Researcher: The target is a polymerase beta nucleotidyltransferase domain-containing protein, and the binder is an antibody Fv. How does the starting design sit?

Target sequence: MELEKLPKSIQDELNIAKEIILTAGAKEIYIFGSIARGDYSDNSDIDLAIIGLEKSKFFHVYGELLEKLRHDIDVIGLDYDNEFSTELKKSGTLIRVA

Starting design: VH: QVQLQQSDAELVKPGASVKISCKASGYTIRKAYLHWVKQKPEQGLEWIGYINSAYGGTKYNEKFKGKATLTADKSSSTAYMQLNSLTSEDSAVYFCKMIFSEYWGQGTTLTVSS VL: DIVMTQSQKFMSTSLGNRVSVTCKASQNVGNNVAWFQQKPGQSPKTLIYSTPLRESGVPDRFTGSGSGTDFTLTINNVQSEDLAEYFCQQLYGDDFTFGGGTKLEIK

Predicted starting complex, target first:
């Protein structure tokens, strides 16, 4: 997928999210879910997967994202050891955005 | 605004297991992190763990690993906490809370009595 | 193991005053401190979900401040409904420990 072809509203939101998440010390940011599958509208949820963010900072970052962004969001730590992250890495669609 | 409705009070015998539920109502939140907290009147508040109710990712307080198991049913907007091998030390009020909501669930009182 | 200490178990104030509830962490926790209010006979509710960020719907007379090890919840223009116990919680470590609580009385 070419990120430049996403609606401007989504592109602007991703830029805000990248700044917040990278400033907190994360190494990599991906999108997943409907946007990553190409099944989206201007109001689609933005689903983010993060690598390299310390667990202790996770809820502060998530709170900042919910405050600053207009879209509904969910955030997961892709390198946090859990069943969903393992399945997403194995068979899900992840698109790197930072 | 999300409202969290917890299951009714439980009276159980030592050694049993219990499953406490926490249902989100009013607005369905499929992607929220749900925390569980234990409160005893003289011992304060203890964080048990969290679950992402949409995706099932969990984190546990080390003290509660093996004691508590957190699950969620996305289709019913309900999270669950199972407590195993109950002792009198597990008698408490247990709360669920959404991390970005002003309100907690109403609490579920668990009494473990022989 | 991060210990959160609320050194004052009880505080008294008068309507309209400003009161400060303090919380000290045993190590640097950045800004990762939340504050909760529990009124008698009720479940707690969140005031500050990560210092200084206020939860939606919480009056702006409640403010959270501090970083590192020293944190303060300030209640301006204290109202009668602010009679409650206040708890801090750190969200930095592997176990999200709470402070012991501070009961606010209004005389």
């Amino acid at each position: 997928m070419e990120l430049e072809k996403l609606p401007k509203s989504i592109q602007d939101e991703l830029n805000i999210a990248k700044e917040i998440i990278l400033t907190a010390g994360a190494k990599e940011i991906y999108i997943f879910g409907s946007i990553a599958r190409g099944d989206y509208s201007d109001n689609s949820d933005i689903d983010l997967a993060i690598i390299g963010l310390e667990k202790s900072k996770f809820f502060h970052v998530y709170g900042e994202l919910l405050e600053k962004l207009r879209h509904d969001i969910d955030v997961i730590g892709l390198d946090y050891d859990n069943e969903f992250s393992t399945e997403l890495k194995k068979s899900g669609t992840l698109i790197r955005v930072a | 605004q999300v409202q969290l409705q917890q299951s009714d009070a439980e009276l159980v015998k030592p050694g049993a297991s219990v499953k406490i539920s926490c249902k989100a109502s009013g607005y369905t939140i499929r992607k929220a992190y749900l925390h569980w907290v234990k409160q005893k009147p003289e011992q304060g508040l203890e964080w048990i763990g969290y679950i992402n109710s949409a995706y099932g990712g969990t984190k546990y307080n080390e003290k509660f690993k093996g004691k508590a198991t957190l699950t969620a049913d996305k289709s019913s907007s309900t999270a669950y906490m199972q407590l195993n091998s109950l002792t009198s030390e597990d008698s408490a009020v247990y709360f669920c809370k959404m991390i970005f909501s002003e309100y907690w669930g109403q609490g579920t009182t668990l009494t473990v009595s022989s | 193991d991060i210990v959160m200490t609320q050194s004052q178990k009880f505080m008294s104030t008068s309507l309209g005053n400003r009161v400060s509830v303090t919380c000290k962490a045993s190590q640097n926790v950045g800004n990762n401190v939340a504050w909760f209010q529990q009124k008698p006979g009720q479940s707690p509710k969140t005031l500050i979900y990560s210092t200084p960020l206020r939860e939606s719907g919480v009056p702006d007379r409640f403010t959270g401040s501090g970083s590192g090890t020293d944190f303060t919840l300030t209640i301006n223009n204290v109202q009668s409904e602010d009679l409650a116990e206040y708890f801090c919680q750190q969200l930095y470590g592997d176990d999200f420990t709470f402070g012991g609580g501070t009961k606010l009385e209004i005389k």

Modeller: Every structure and binding outcome here is calculated, not measured. Numbering runs sequentially along each chain; binder residues carry HC (heavy chain) or LC (light chain), and unlabelled residues are the target's.

Both chains meet the helical stretch from Ser56 to Leu66, with several side chains gathered around Phe59. HC CDR1 and CDR2 also reach an acidic patch of Asp45, Asp47 and Asp74.

Researcher: What does HC G57I do? This CDR2 glycine has no lasting contact with the target.

Modeller: Computed binding goes up sharply, and the mutant becomes the parent sequence. HC Ile57 rests against Ile76, Asn82 and Phe84, probably covering a largely nonpolar surface that glycine leaves bare.

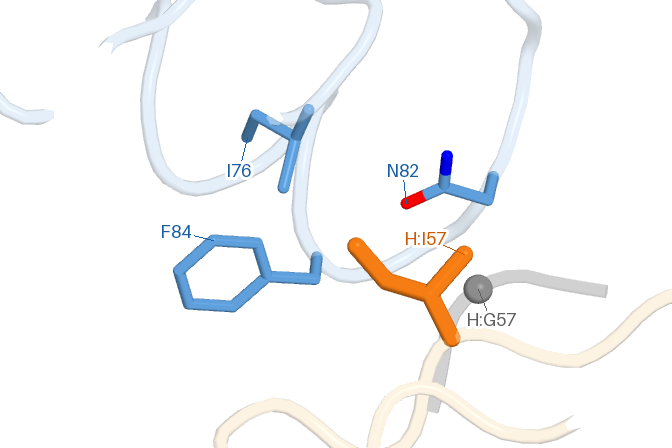
HC G57I beside Ile76, Asn82 and Phe84, with the old side chain gray, the new one orange and target residues blue. Dashes in these pictures mark polar contacts in a single prediction; some don't hold up in repeat predictions, and the text doesn't count them.

Researcher: And LC L91Y, in CDR3, where the leucine only grazes Ser56?

Modeller: Computed binding holds about level, so the parent sequence stays. The tyrosine just brushes Phe59, and LC Ser50 stops leaning on His60. The ring seems to add little here.

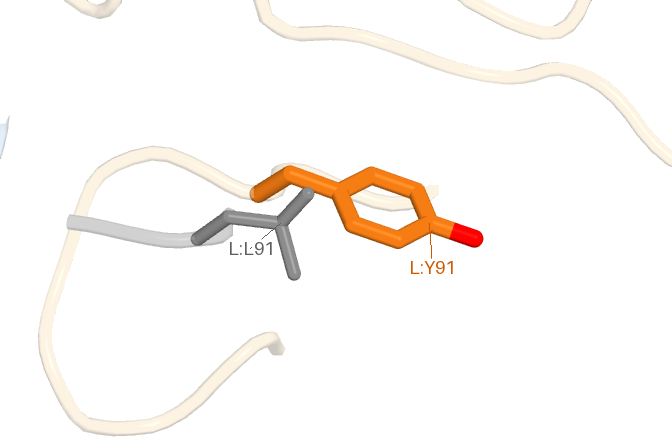
LC L91Y, with no target residue near enough to draw.

Researcher: What about HC A32I + LC F96L? The CDR1 alanine skims Tyr62, and the CDR3 phenylalanine lies against Phe59.

Modeller: This mutant is far less likely to bind, by the model, and is dropped. HC Ile32 meets Asp74, LC Leu96 still reaches Phe59, and LC Ser50 loses its packing with His60. A greasy group beside an acid or the missing ring could be responsible.

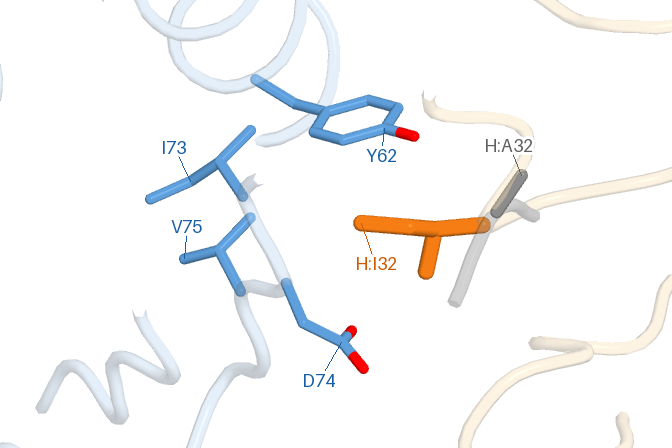
HC A32I with Tyr62, Ile73, Asp74 and Val75.

Researcher: HC Tyr33, in CDR1, nestles against Phe58, Phe59 and Tyr62 and hydrogen-bonds to the Val75 backbone. How does HC Y33F fare?

Modeller: Computed binding goes down, and tyrosine stays. Phenylalanine keeps all three aromatic neighbours but lacks the hydroxyl, so the lost hydrogen bond is the likely cost.

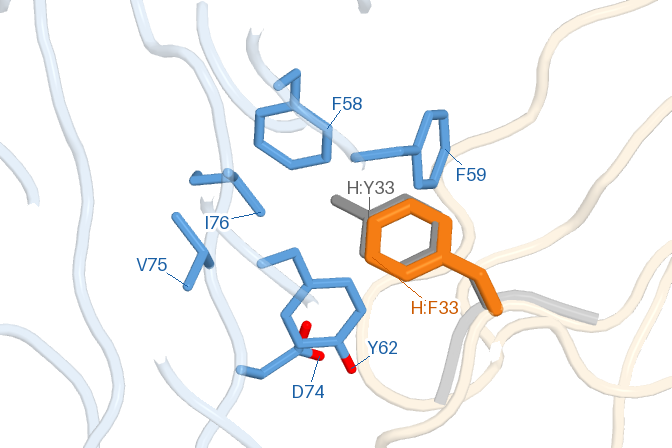
HC Y33F among Phe58, Phe59, Tyr62 and Val75.

Researcher: How about HC F100M? That CDR3 ring covers Phe59, Tyr62, Gly63 and Leu66.

Modeller: Computed binding is essentially unchanged, and the edit is not kept. Methionine holds Gly63 and Leu66 while releasing both aromatics, suggesting that nonpolar bulk matters more here than a ring.

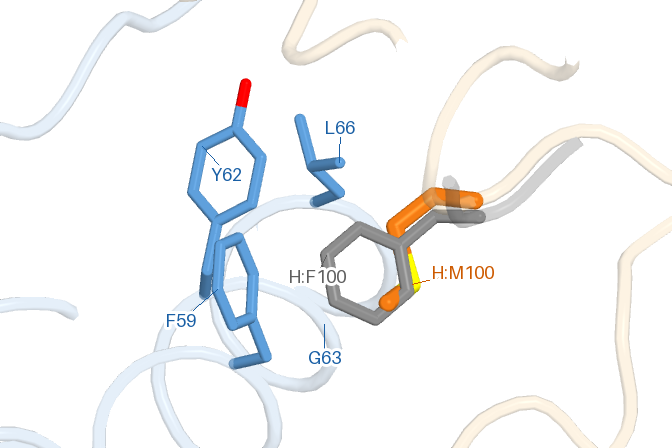
HC F100M with Phe59, Tyr62, Gly63 and Leu66.

Researcher: And HC Y33E, replacing the tyrosine that touches the aromatic cluster and Val75?

Modeller: Computed binding goes down steeply, so the parent sequence stands. The mutant has no reliable placement on the target. A carboxylate would presumably suit neither the aromatic surroundings nor nearby Asp74.

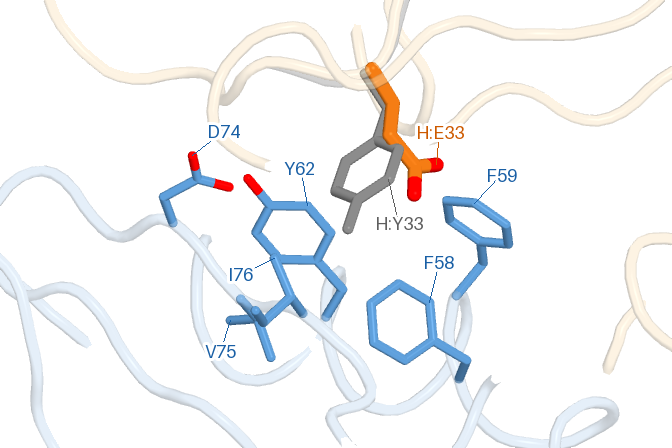
HC Y33E laid onto the parent sequence's pose, near Phe58, Phe59, Tyr62 and Asp74.

Researcher: Take HC K31Y + HC N52Y. The CDR1 lysine touches Asp74 and forms salt bridges with Asp45 and Asp47; the CDR2 asparagine hydrogen-bonds to Asp74.

Modeller: By the model, the mutant is much less likely to bind, and it is set aside. HC Tyr31 hydrogen-bonds to Asp45 and, through its backbone, to Tyr62. HC Tyr52 bonds to Asp74, and HC Tyr55 switches its bond from Asp47 to Asp74. These neutral contacts may not repay the lost salt bridges, or the rings may crowd the patch.

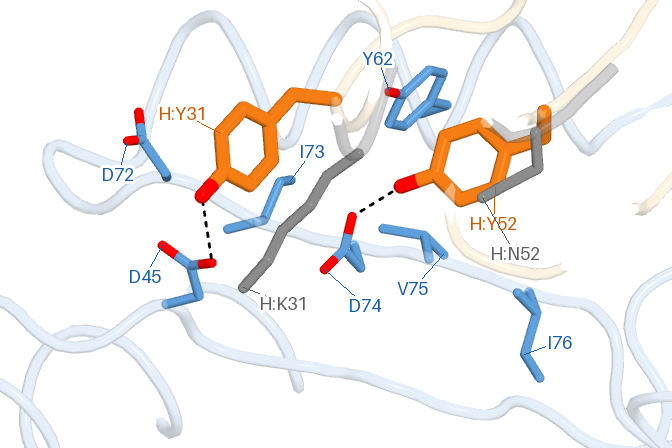
HC K31Y + HC N52Y with Asp45, Tyr62 and Asp74.

Researcher: What happens with LC F96K, at the ring resting on Phe59?

Modeller: Computed binding goes down a long way, and phenylalanine is retained. The lysine hardly reaches Phe59, and HC Lys59 ends up near the target's Lys55. Lost packing and charge repulsion may both contribute.

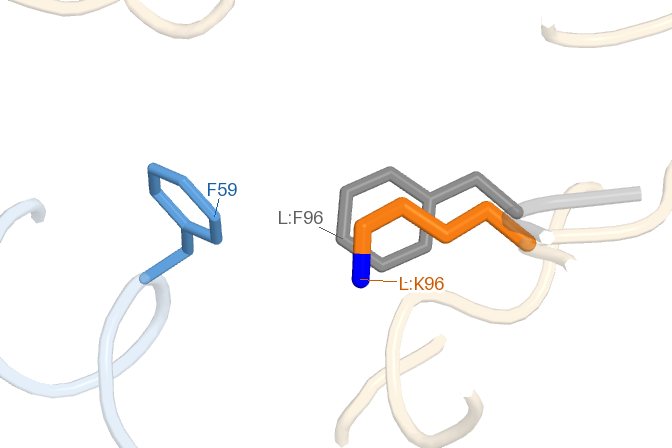
LC F96K next to Phe59.

Researcher: Consider HC K31Y + HC A32K + LC N32S. The lysine pairs with Asp45 and Asp47, the alanine skims Tyr62, and the CDR1 asparagine hydrogen-bonds to the Ser56 backbone.

Modeller: This mutant is more likely to bind, by the model, and is the new parent sequence. HC Tyr31 lies on Leu66, while HC Lys32 meets Asp74 and makes a backbone hydrogen bond to Tyr62. LC Ser32 preserves the Ser56 bond, and HC Tyr55 gains packing with Asp47. Unlike the earlier HC K31Y mutant, this one keeps a lysine by the acids, which may matter, though no single edit can be credited.

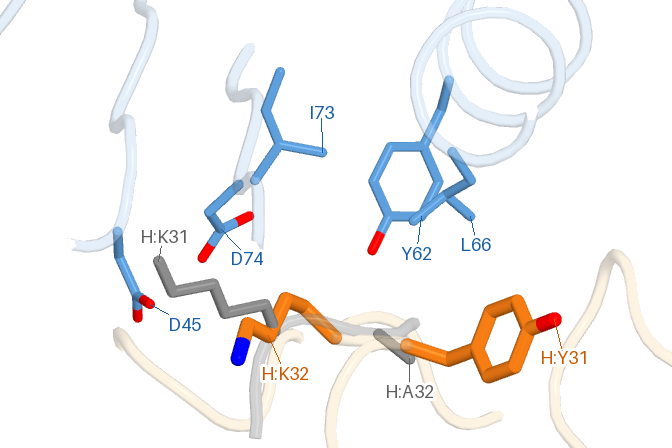
HC K31Y + HC A32K near Asp45, Tyr62, Leu66 and Asp74, with the old binder laid onto the new pose.

Researcher: And HC Y31W + HC Y50A? The first tyrosine touches Leu66; the second, in CDR2, touches Phe59.

Modeller: There is a large drop in computed binding, and neither edit is kept. Neither new residue holds a contact. HC Lys32 gains a salt bridge to Asp45 but loses its Tyr62 bond, and HC Tyr55 eases off Asp47. Uncovering Leu66 and Phe59 plausibly outweighs the gain.

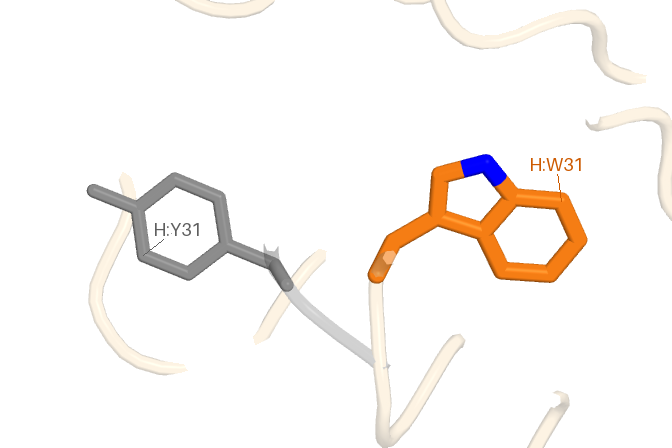
HC Y31W, with the old binder laid onto the new pose and no target residue within drawing range.

Researcher: What of HC Y33G, removing the side chain that spans the aromatic cluster and Val75?

Modeller: The mutant is far less likely to bind, by the model, and is discarded. Its position on the target is uncertain, probably because glycine supplies neither the ring nor the hydroxyl.

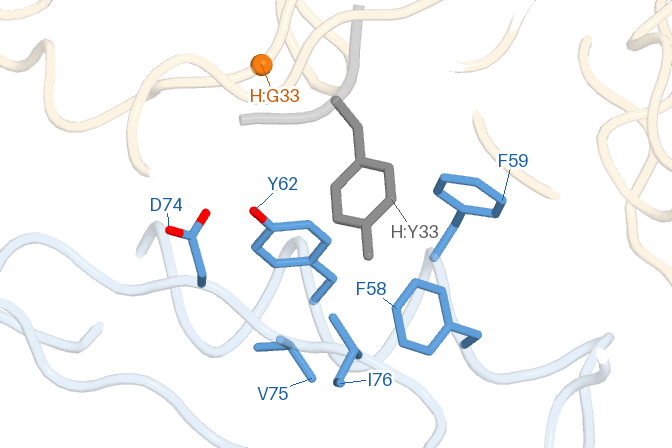
HC Y33G with Phe58, Phe59, Tyr62 and Val75.

Researcher: HC Y33R + HC H35L changes that same tyrosine and a CDR1 histidine that brushes Phe59. What follows?

Modeller: Computed binding goes down heavily, leaving the parent sequence in place. No dependable pose emerges. Losing the tyrosine could be enough, so the leucine's effect is unknown.

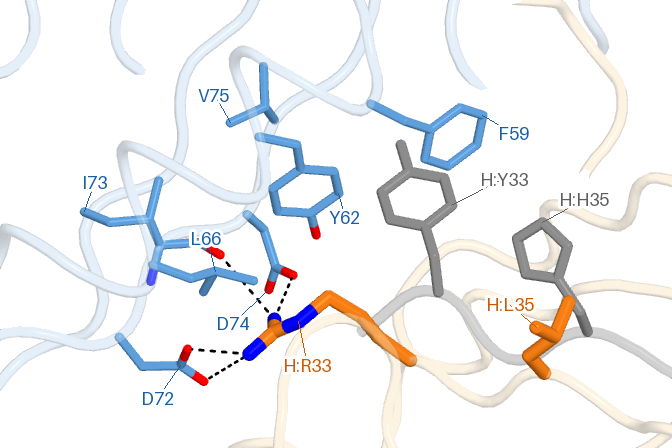
HC Y33R + HC H35L near Phe59, Tyr62, Asp74 and Val75.

Researcher: How does HC Y55L + HC I57G do? The CDR2 tyrosine touches Phe32, Asp74 and Phe84 and hydrogen-bonds to Asp47; the isoleucine covers Ile76, Asn82 and Phe84.

Modeller: It is less likely to bind, by the model, and is not adopted. Leucine keeps all the tyrosine's partners except Asp47, glycine only skims Phe84, and HC Lys32 pairs with Asp45. Undoing the earlier isoleucine gain could explain the decline.

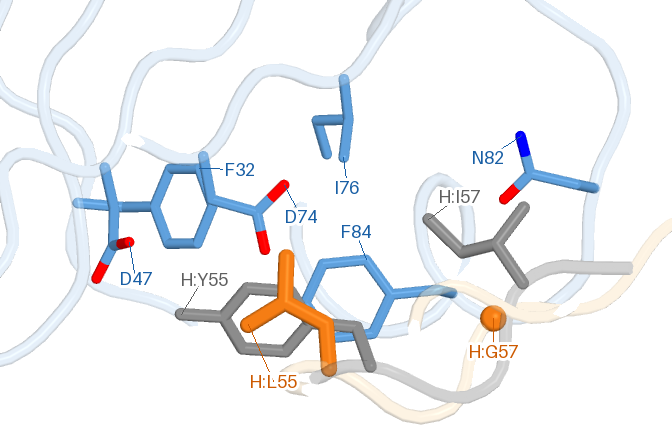
HC Y55L + HC I57G with Phe32, Asp47, Ile76 and Phe84.

Researcher: And HC Y50M, at the tyrosine against Phe59?

Modeller: Computed binding goes down, so tyrosine remains. Methionine still touches Phe59, but a flexible chain may fit that ring less well than another aromatic does.

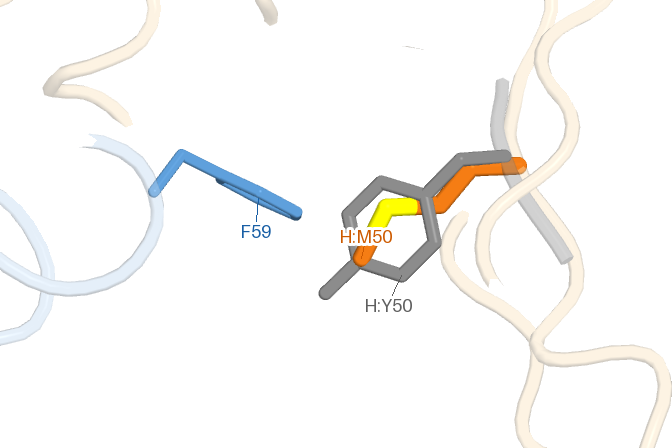
HC Y50M beside Phe59.

Researcher: What does LC L53K do? This CDR2 leucine leans on His60.

Modeller: Computed binding goes up, and the parent sequence takes the edit. LC Lys53 forms a salt bridge with Glu67 and HC Lys32 gains one with Asp45, while LC Ser32 loses its Ser56 bond. The charge pairing probably drives the gain.

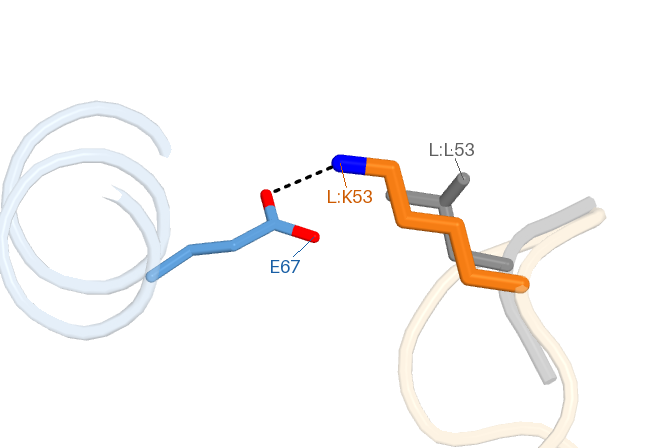
LC L53K with Glu67, the old binder laid onto the new pose.

Researcher: Take HC Y33M + LC G93W. The tyrosine holds the aromatic cluster and Val75; the CDR3 glycine grazes Phe59.

Modeller: By the model, this mutant is much less likely to bind, and it goes no further. Methionine keeps Phe59 and Tyr62 but loses Phe58 and Val75. Tryptophan meets Ser56, which LC Tyr92 leaves. HC Lys32 trades its Tyr62 bond for a salt bridge with Asp74, and LC Ser32 bonds to His60. The missing tyrosine is the main suspect, though tryptophan may contribute.

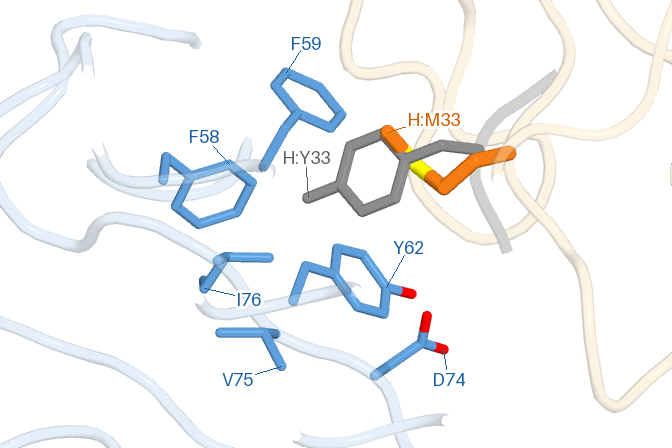
HC Y33M among Phe58, Phe59, Tyr62 and Val75.

Researcher: What about HC Y55E + LC L91Y? The tyrosine contacts Phe32, Asp47, Asp74 and Phe84, and the leucine now brushes Phe59.

Modeller: The mutant is more likely to bind, by the model, and replaces the parent sequence. LC Tyr91 settles against Phe59, and HC Ile99 gains Tyr62. HC Glu55 still touches Phe32, Asp74 and Phe84, but its charge near two aspartates should be unfavorable. Better packing may compensate, yet LC L91Y alone was neutral in an earlier background, so the contacts do not fully explain the result.

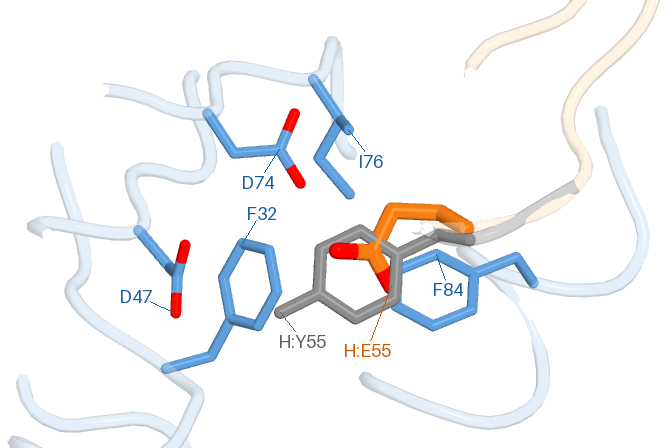
HC Y55E with Phe32, Asp47, Asp74 and Phe84.

Researcher: And HC R30K + HC F100H + LC S32N? The arginine forms a salt bridge with Asp72, the phenylalanine covers Phe59, Tyr62, Gly63 and Leu66, and the serine skims His60.

Modeller: Computed binding goes down, and the parent sequence is unchanged. Lysine loses the salt bridge, histidine keeps the packing and bonds to the Phe59 backbone, and asparagine only skims His60. LC Asp94 gains Phe59, but LC Tyr91 leaves it and HC Ile99 leaves Tyr62. The lost bridge or the more polar ring could be the cost.

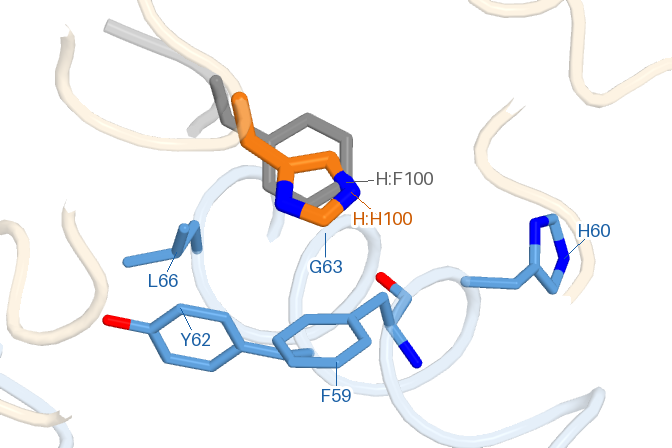
HC F100H with Phe59, Tyr62, Gly63 and Leu66.

Researcher: Which design is best overall?

Modeller: The one carrying HC K31Y + HC A32K + HC Y55E + HC G57I + LC N32S + LC L53K + LC L91Y. By the model, it is far more likely to bind than the start, and its interface is predicted with confidence.

Final design: VH: QVQLQQSDAELVKPGASVKISCKASGYTIRYKYLHWVKQKPEQGLEWIGYINSAEGITKYNEKFKGKATLTADKSSSTAYMQLNSLTSEDSAVYFCKMIFSEYWGQGTTLTVSS VL: DIVMTQSQKFMSTSLGNRVSVTCKASQNVGNSVAWFQQKPGQSPKTLIYSTPKRESGVPDRFTGSGSGTDFTLTINNVQSEDLAEYFCQQYYGDDFTFGGGTKLEIK

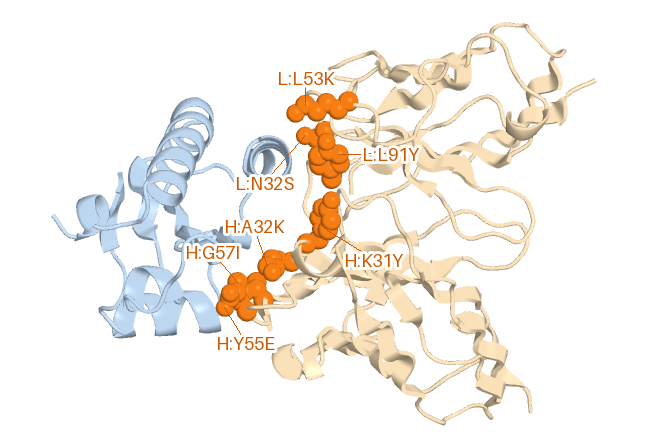
The whole final complex, target pale blue and binder pale orange, with side chains that differ from the start as orange spheres.

Researcher: So what does this target want from a binder?

Modeller: The predictions favor aromatic packing around Phe59. HC Tyr33 appears central, with both its ring and its hydroxyl, supported by HC Tyr50 and LC Phe96. They also favor a nonpolar side chain like HC Ile57 over Ile76 and Phe84, and phenylalanine or methionine at HC 100.

Around that core, they favor positive charges facing acids: LC Lys53 at Glu67 and, less directly shown, HC Lys32 at Asp45 and HC Arg30 at Asp72. HC Tyr31, HC Glu55 and LC Tyr91 improve computed binding only in combinations, so their separate worth is uncertain. The predictions argue against replacing HC Tyr33, putting charge in place of the rings beside Phe59, or leaving the aspartate patch without a lysine.